The surface this binder covers belongs to a DUF960 domain-containing protein from Clostridiaceae. It takes in two exposed strand edges and, between them, a helix bearing both hydrophobic and charged side chains.

The target sequence is: MFKKNNRYVTRGVNEEIDIRLQLIIWSMIDKLNDEGNVELDYLQVFKLRKEDNKIVINQSQEVPKYSRTYEIELEDIEIDNEIKVYVIDNGVEGSTMLFPWEY

Our starting minibinder, 70 residues long, is: RRKTLLERLIERFGPDSVFRLPPDAADTADFVRRFLAAAAESEAADGDRPPVKLENVPRDLSRYYELLRQ

Structure prediction before any mutation:
């Protein structure tokens, strides 16, 4: 699941989410997959928010239930409110990063 | 046959609505490696996990996605 080739992003996400955060999101999926301790759900839910000078990124899935959070010191990114982003694995087609309202 | 997610996105939002991440972009690989190393340091720390530090990272990486056409 979530092969490194055939990764896609919507125009909306590409315009609104800093590329550094997009790359971190993909890396969090890869890290969880490589650890081999949790079976990945086809739908990965990411929640992004700013706290002081840190970006807080939560990754969660429903089946099996799992979540993980990183706090990342990364200046020059502003987030006024919490942003939710999906990453969906679609098998051979690949994986797509999109906003919930684009799904 | 059921439409794929990409087909549905293109149908709803138009042909310029989806971009592909190139698999071998060297600058993205360097950023990812730095993130993974910093994350490993954070996880290895004693006590409460410190934030992941990614200082002095280039901001202009947004040009690495290619518009999906065809």
């Amino acid at each position: 699941m979530f092969k490194k080739n055939n990764r896609y992003v919507t125009r909306g996400v590409n315009e609104e989410i800093d590329i550094r955060l997009q790359l971190i999101i993909w890396s969090m999926i890869d890290k969880l997959n490589d650890e081999g301790n949790v079976e990945l759900d086809y739908l990965q839910v990411f929640k992004l928010r700013k706290e002081d000078n840190k970006i807080v990124i939560n990754q969660s899935q429903e089946v099996p239930k799992y979540s993980r959070t990183y706090e990342i010191e990364l200046e020059d990114i502003e987030i006024d409110n919490e942003i939710k982003v999906y990453v969906i694995d679609n098998g051979v087609e690949g994986s797509t990063m999109l906003f919930p309202w684009e799904y | 046959r059921r439409k794929t997610l990409l087909e549905r996105l293109i149908e709803r939002f138009g042909p310029d609505s989806v971009f592909r991440l190139p698999p071998d972009a060297a600058d993205t690989a360097d950023f990812v490696r730095r993130f993974l190393a910093a994350a490993a340091e954070s996880e290895a720390a004693d006590g409460d996990r410190p934030p992941v530090k990614l200082e002095n990272v280039p901001r202009d990486l947004s040009r690495y996605y290619e518009l999906l056409r065809q």

Every structure and outcome here comes from computation, with nothing measured at the bench. Replacements are always made in the binder, on the running best.

We begin with threonine 4 to serine, arginine 20 to glutamine, valine 32 to leucine and glutamate 43 to aspartate: predicted binding goes down sharply. Glu43 forms salt bridges with target Lys31 and Arg68 and a hydrogen bond to target Tyr70, while the shorter Asp43 holds none of them. Ser4 keeps its contacts, Gln20 shifts a hydrogen bond and Leu32 adds packing, so lost reach at 43 is a plausible cause.

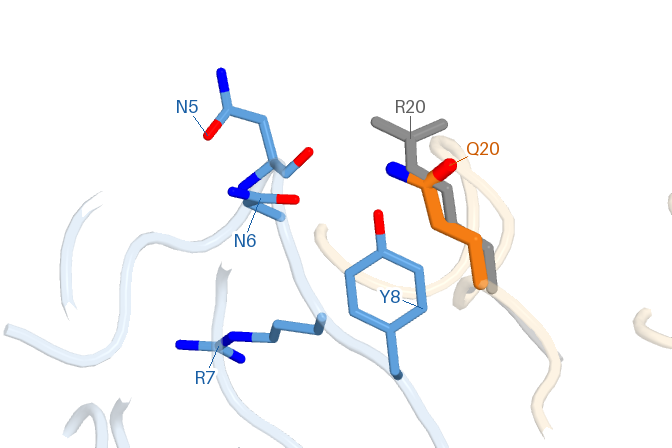
Arginine 20 to glutamine is shown near target Asn5, Asn6 and Tyr8, with the old side chain gray, the new one orange and target residues blue. Only one of the repeated predictions is pictured each time, with dashes for its possible hydrogen bonds; the description keeps to bonds found in a majority of the models.

Should we change glutamate 7 to asparagine and tyrosine 65 to isoleucine, recognition is predicted to deteriorate greatly. Glu7 only grazes the target, but Tyr65 rests against target Val9, Ile19 and Gln22, hydrogen bonding to the last. Isoleucine lacks both ring and hydroxyl, which may matter, though the variant cannot be placed reliably.

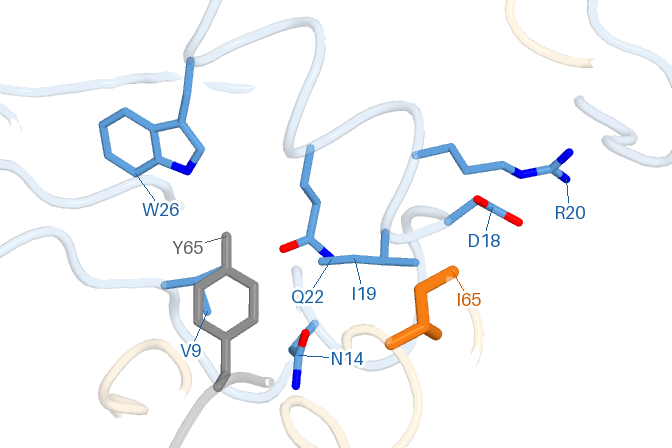
Tyrosine 65 to isoleucine is overlaid on the earlier pose, near target Val9, Ile19 and Gln22.

With phenylalanine 19 to tryptophan and arginine 59 to aspartate, modelled affinity comes out behind the running best. In the first strand, Trp19 preserves the backbone pairing with target Val9 and the packing against target Arg11. Loop residue Arg59 lies against target Arg20 and Asp76, and Asp59 lets go of both, perhaps contributing to the decline.

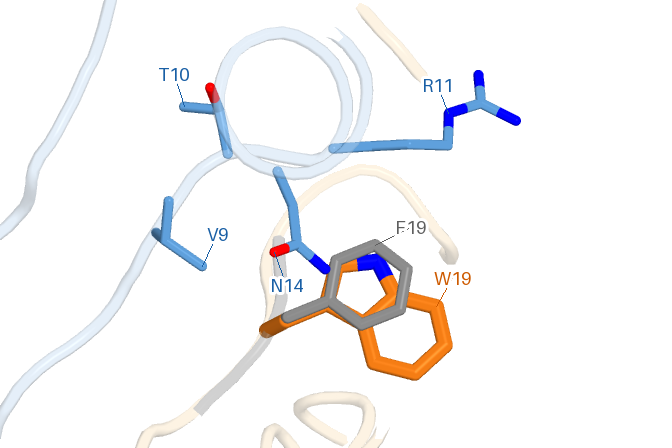
Phenylalanine 19 to tryptophan appears beside target Val9 and Arg11.

Next come serine 17 to threonine and lysine 53 to glutamate: computed binding drops steeply. Ser17 bonds backbone to backbone with target Arg11, and Lys53 lies against target Glu73. A glutamate there could be repelled, but without a trustworthy pose that remains a guess.

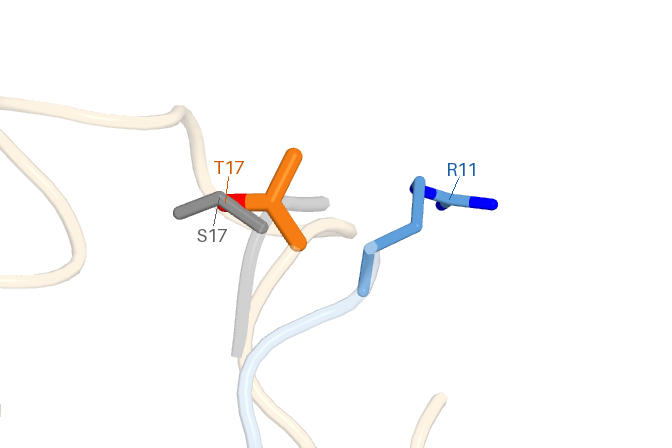
Serine 17 to threonine appears beside target Arg11.

If we change aspartate 16 to proline and leucine 36 to asparagine, recognition is expected to suffer badly. The Asp16 backbone bonds to target Arg11, and Leu36 leans on target Lys31. Proline might distort the loop, and asparagine offers less hydrophobic surface, but this complex is also too uncertain to read.

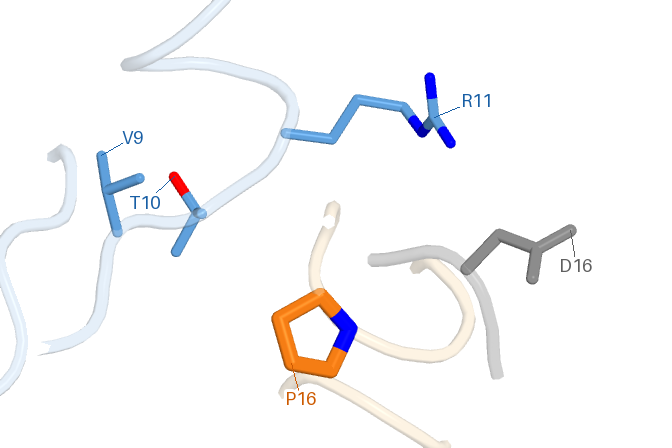
Aspartate 16 to proline is superimposed on the earlier pose, near target Thr10 and Arg11.

For proline 51 to valine with leucine 68 to tyrosine, predicted affinity comes out ahead. Position 51 still touches target Lys54, Glu71 and Glu73, and position 68 still touches target Tyr8, so the contacts offer little explanation. Valine may suit the second strand better than proline, or tyrosine may suit its aromatic neighbor. We carry both forward in the new running best.

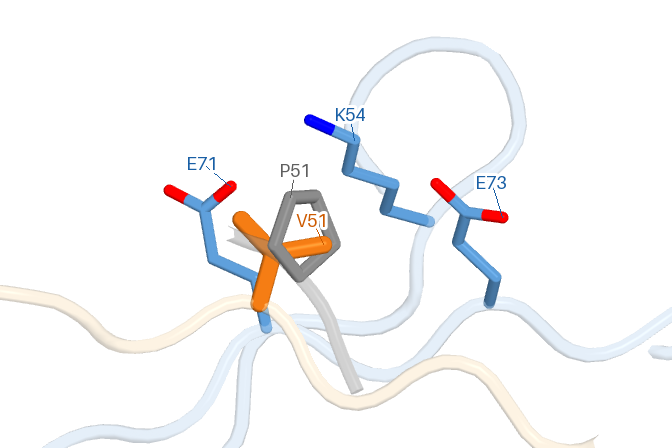
Proline 51 to valine is shown with target Lys54, Glu71 and Glu73.

Now take phenylalanine 19 to lysine, arginine 20 to glutamine, arginine 59 to alanine and tyrosine 68 to alanine: modelled binding goes down. Lys19 keeps its backbone pairing but leaves target Arg11, Ala59 loses a salt bridge to target Asp76, and Ala68 comes off target Tyr8. Gln20 also drops a hydrogen bond to target Asn5. Any of these could contribute.

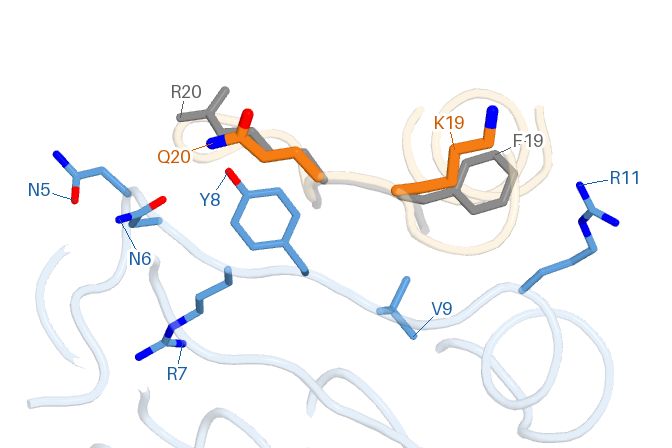
Phenylalanine 19 to lysine and arginine 20 to glutamine appear near target Asn5, Tyr8 and Arg11.

Should we combine phenylalanine 13 to tyrosine, valine 32 to arginine, valine 52 to tyrosine and arginine 59 to asparagine, predicted recognition continues about unaltered. Tyr52 loses valine's backbone pairing with target Glu71 and Glu73, Tyr13 leaves target Trp101, and Asn59 gives up the salt bridge. Arg32 newly reaches target Lys4 and Asp30, which may compensate.

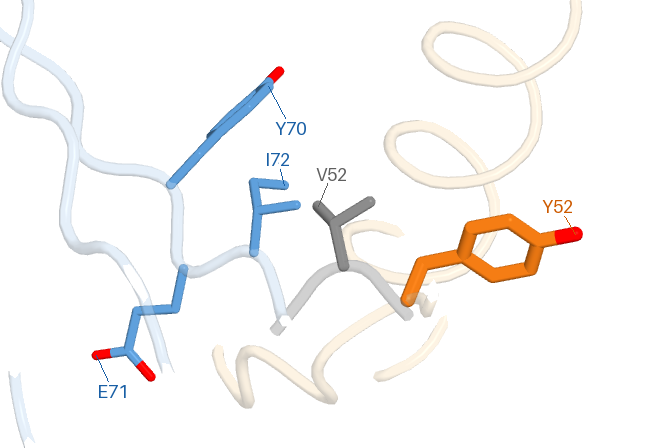
Valine 52 to tyrosine is shown with target Tyr70, Glu71 and Ile72.

With proline 50 to glutamate and arginine 63 to tyrosine, computed affinity falls far behind. Glu50 keeps proline's contacts and adds a salt bridge to target Arg68. However, Tyr63 loses the hydrogen bond to target Asn14, and binder Thr4 leaves target Glu93. An attractive new pair can evidently accompany a poorer interface overall.

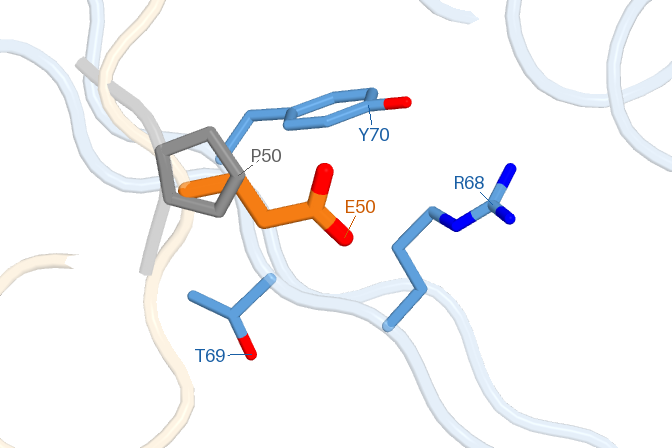
Proline 50 to glutamate appears beside target Arg68, Thr69 and Tyr70.

Consider lysine 3 to proline, phenylalanine 19 to tyrosine, valine 51 to arginine and arginine 59 to alanine: predicted binding essentially stays put. Position 3 has no lasting contact either way, Tyr19 does what phenylalanine does, and Arg51 retains target Glu71. Ala59 gives up the salt bridge to target Asp76, suggesting that it is dispensable here.

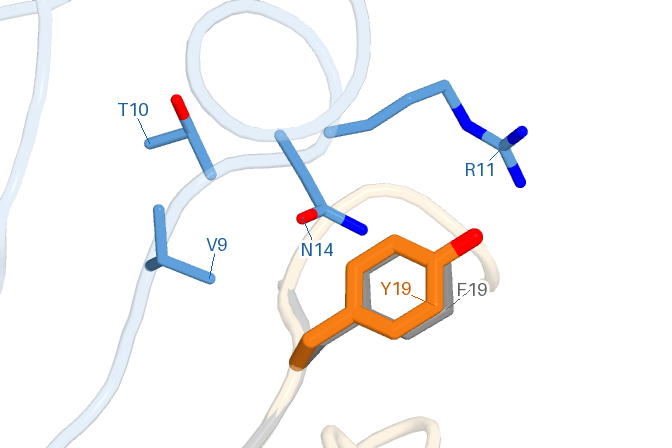
Phenylalanine 19 to tyrosine is shown with target Val9 and Arg11.

If we change threonine 4 to serine and phenylalanine 19 to lysine, recognition is expected to deteriorate. Ser4 loses the hydrogen bond to target Glu93, and Lys19 again fails to lie against target Arg11. A positive side chain probably makes a poor neighbor for that arginine, though this trial does not isolate it.

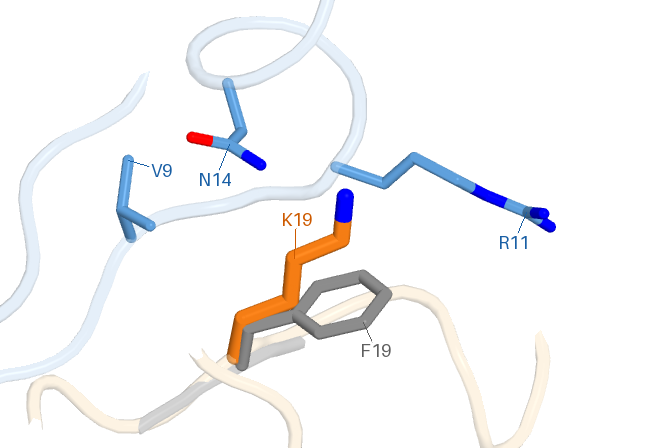
Phenylalanine 19 to lysine appears near target Val9, Arg11 and Asn14.

For leucine 36 to aspartate, alanine 39 to aspartate, proline 50 to aspartate and arginine 63 to methionine, modelled affinity trails the running best. Asp39 gains bonds to target Lys31 and Tyr70, but Asp36 and Asp50 surrender packing against those same residues. Met63 loses the hydrogen bond to target Asn14, and binder Glu43 loses its bonds to target Arg68 and Tyr70. The losses seem to outweigh the gains.

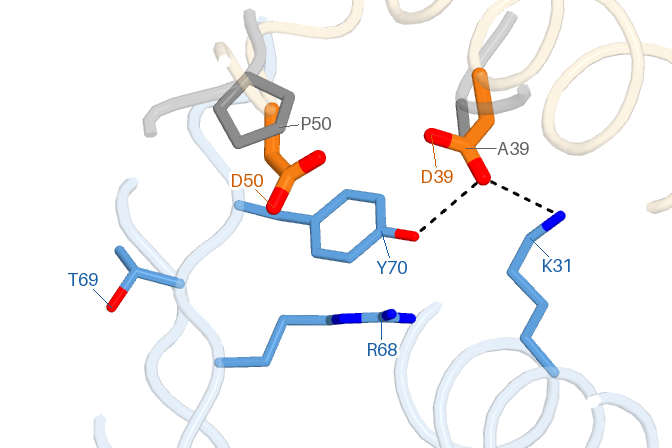
Alanine 39 to aspartate and proline 50 to aspartate are shown with target Lys31, Arg68 and Tyr70.

Then we have phenylalanine 19 to tyrosine with lysine 53 to arginine: computed binding holds roughly steady. On top of the existing contacts, Tyr19 hydrogen bonds to target Arg11 and Arg53 forms a salt bridge with target Glu73. Such polar pairs may earn little because water competes for them.

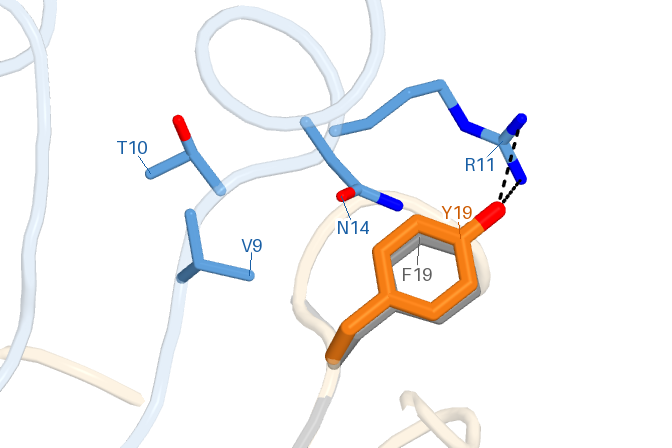
Phenylalanine 19 to tyrosine appears beside target Arg11 and Asn14.

Should we change phenylalanine 19 to leucine, threonine 28 to phenylalanine, valine 51 to arginine and arginine 59 to histidine, predicted recognition remains much the same. Leu19 still covers target Arg11, so a ring seems optional, and Phe28 meets target Leu23 as threonine does. Arg51 gains a salt bridge to target Glu71, while His59 trades target Asp76 for target Arg20.

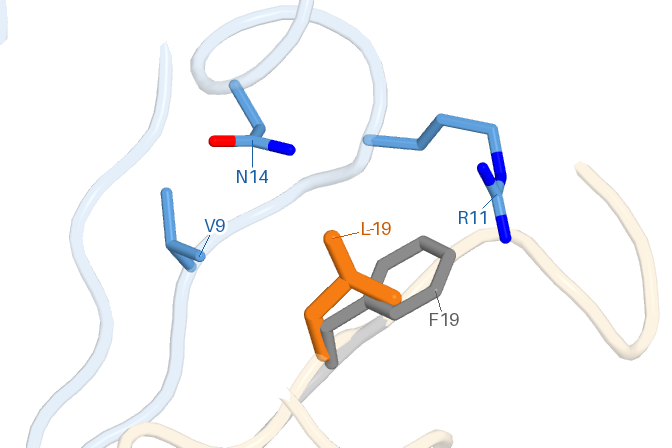
Phenylalanine 19 to leucine is shown with target Val9, Arg11 and Asn14.

With leucine 5 to tyrosine and proline 58 to alanine, expected affinity comes out behind. Leu5, in the first helix, nestles against target Ile88 and Tyr103, whereas Tyr5 moves to target Asn90, and neighboring binder leucines lose contacts too. Since Pro58 hardly meets the target, a poor fit of the larger ring is the likelier explanation.

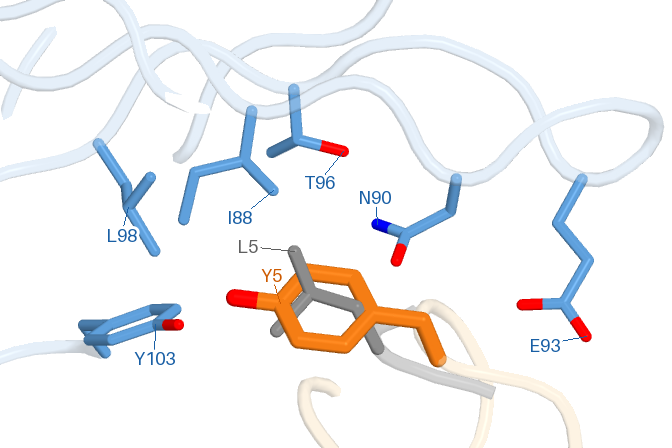
Leucine 5 to tyrosine appears near target Ile88, Asn90 and Tyr103.

Take leucine 9 to lysine and leucine 54 to arginine: predicted binding goes down. Lys9 largely abandons the patch formed by target Thr10, Leu98 and Glu102. Arg54 leaves target Leu74 and brings its charge close to target Arg20. Both sites appear to prefer a nonpolar side chain, although we cannot separate their effects.

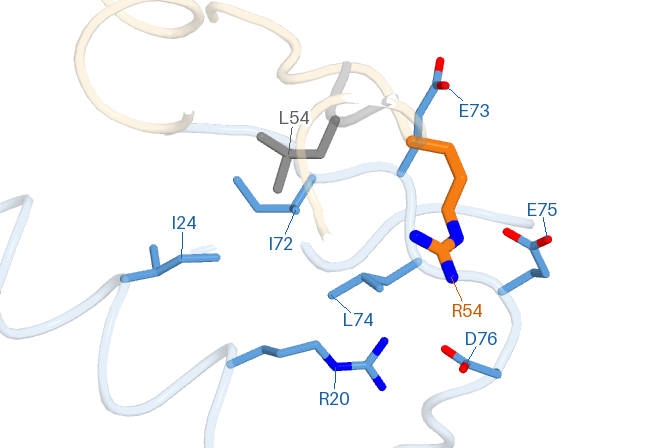
Leucine 54 to arginine is shown with target Arg20, Glu73 and Leu74.

If we combine threonine 28 to valine, phenylalanine 31 to valine, valine 32 to glutamine and asparagine 56 to glycine, recognition is predicted to improve greatly. Where Val32 only brushes the target helix, Gln32 hydrogen bonds to target Lys4 and Asp30. Gly56 gives a previously unengaged position a backbone bond to target Glu75. Val28 eases away from target Leu23, while Val31 keeps that contact but releases target Arg20 and Ile24, and binder Leu54 now reaches that isoleucine. Less bulk and a more flexible loop may let the binder settle, but the credit belongs to the group. All four enter the running best.

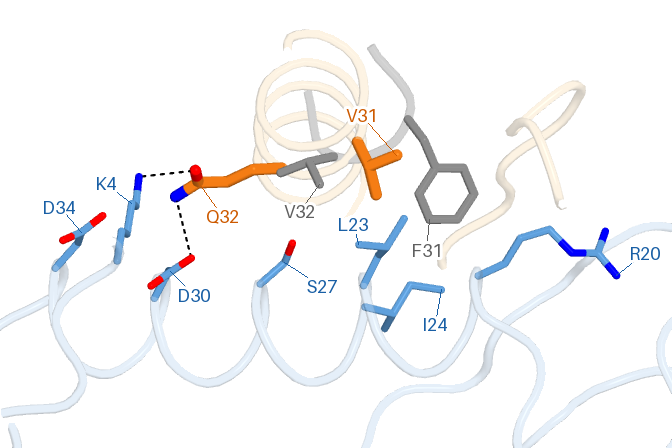
Phenylalanine 31 to valine and valine 32 to glutamine appear near target Lys4, Leu23, Ile24 and Asp30.

For phenylalanine 13 to tryptophan, aspartate 16 to glycine, valine 18 to isoleucine and arginine 59 to glutamate, modelled affinity lands far behind the new running best. The first three keep their contacts, and Glu59 swaps its bonds with target Asp76 for a salt bridge to target Arg20. Binder Leu9 and Arg12 both lose contacts, so added bulk may be displacing the first helix, though the cause is unresolved.

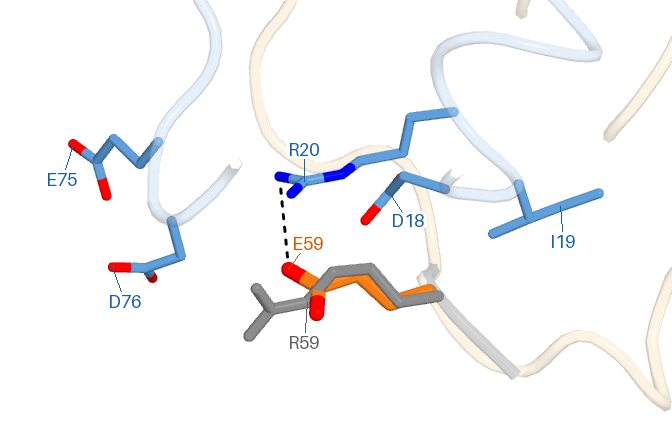
Arginine 59 to glutamate is shown with target Arg20 and Asp76.

The best design overall therefore carries threonine 28 to valine, phenylalanine 31 to valine, valine 32 to glutamine, proline 51 to valine, asparagine 56 to glycine and leucine 68 to tyrosine. It is predicted to bind far better than the start, with a confidently modelled interface.

Its sequence is: RRKTLLERLIERFGPDSVFRLPPDAADVADVQRRFLAAAAESEAADGDRPVVKLEGVPRDLSRYYELYRQ

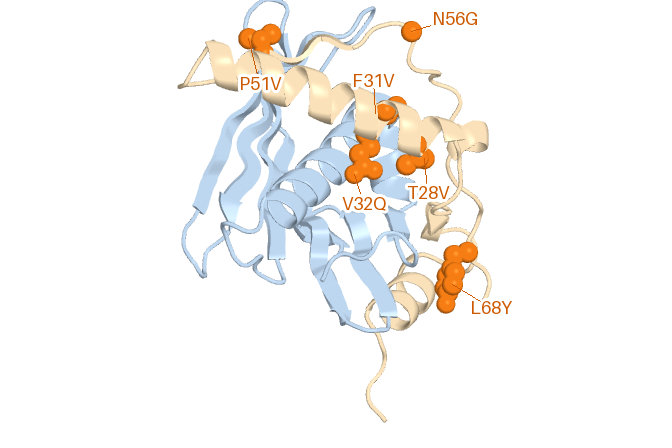
The whole final complex shows the target in pale blue and the binder in pale orange, with side chains that differ from the start as orange spheres.

So what does this target want? The predictions favor backbone pairing along both strand edges, with binder positions 17, 19 and 21 against target Arg11, Val9 and Arg7, and positions 50, 52 and 54 against target Glu71 and Glu73. They favor keeping the binder's leucines at 5, 9, 36 and 54, tyrosine at 65, and a glutamate at 43 long enough to reach target Lys31. Position 19 accepts phenylalanine, tyrosine or leucine. Around binder Phe35, which lies along the target helix, the favored combination is valines at 28 and 31 and a hydrogen-bonding glutamine at 32, together with glycine at 56. Valine at 51 and tyrosine at 68 are likewise favored as a pair.

The predictions lean against charges in place of the packing leucines, tyrosine at 5, lysine at 19, a shortened side chain at 43 and an acid at 59, although each was tested only alongside other replacements. Above all, they favor preserving the existing packing, since an added salt bridge is no guarantee of better predicted binding.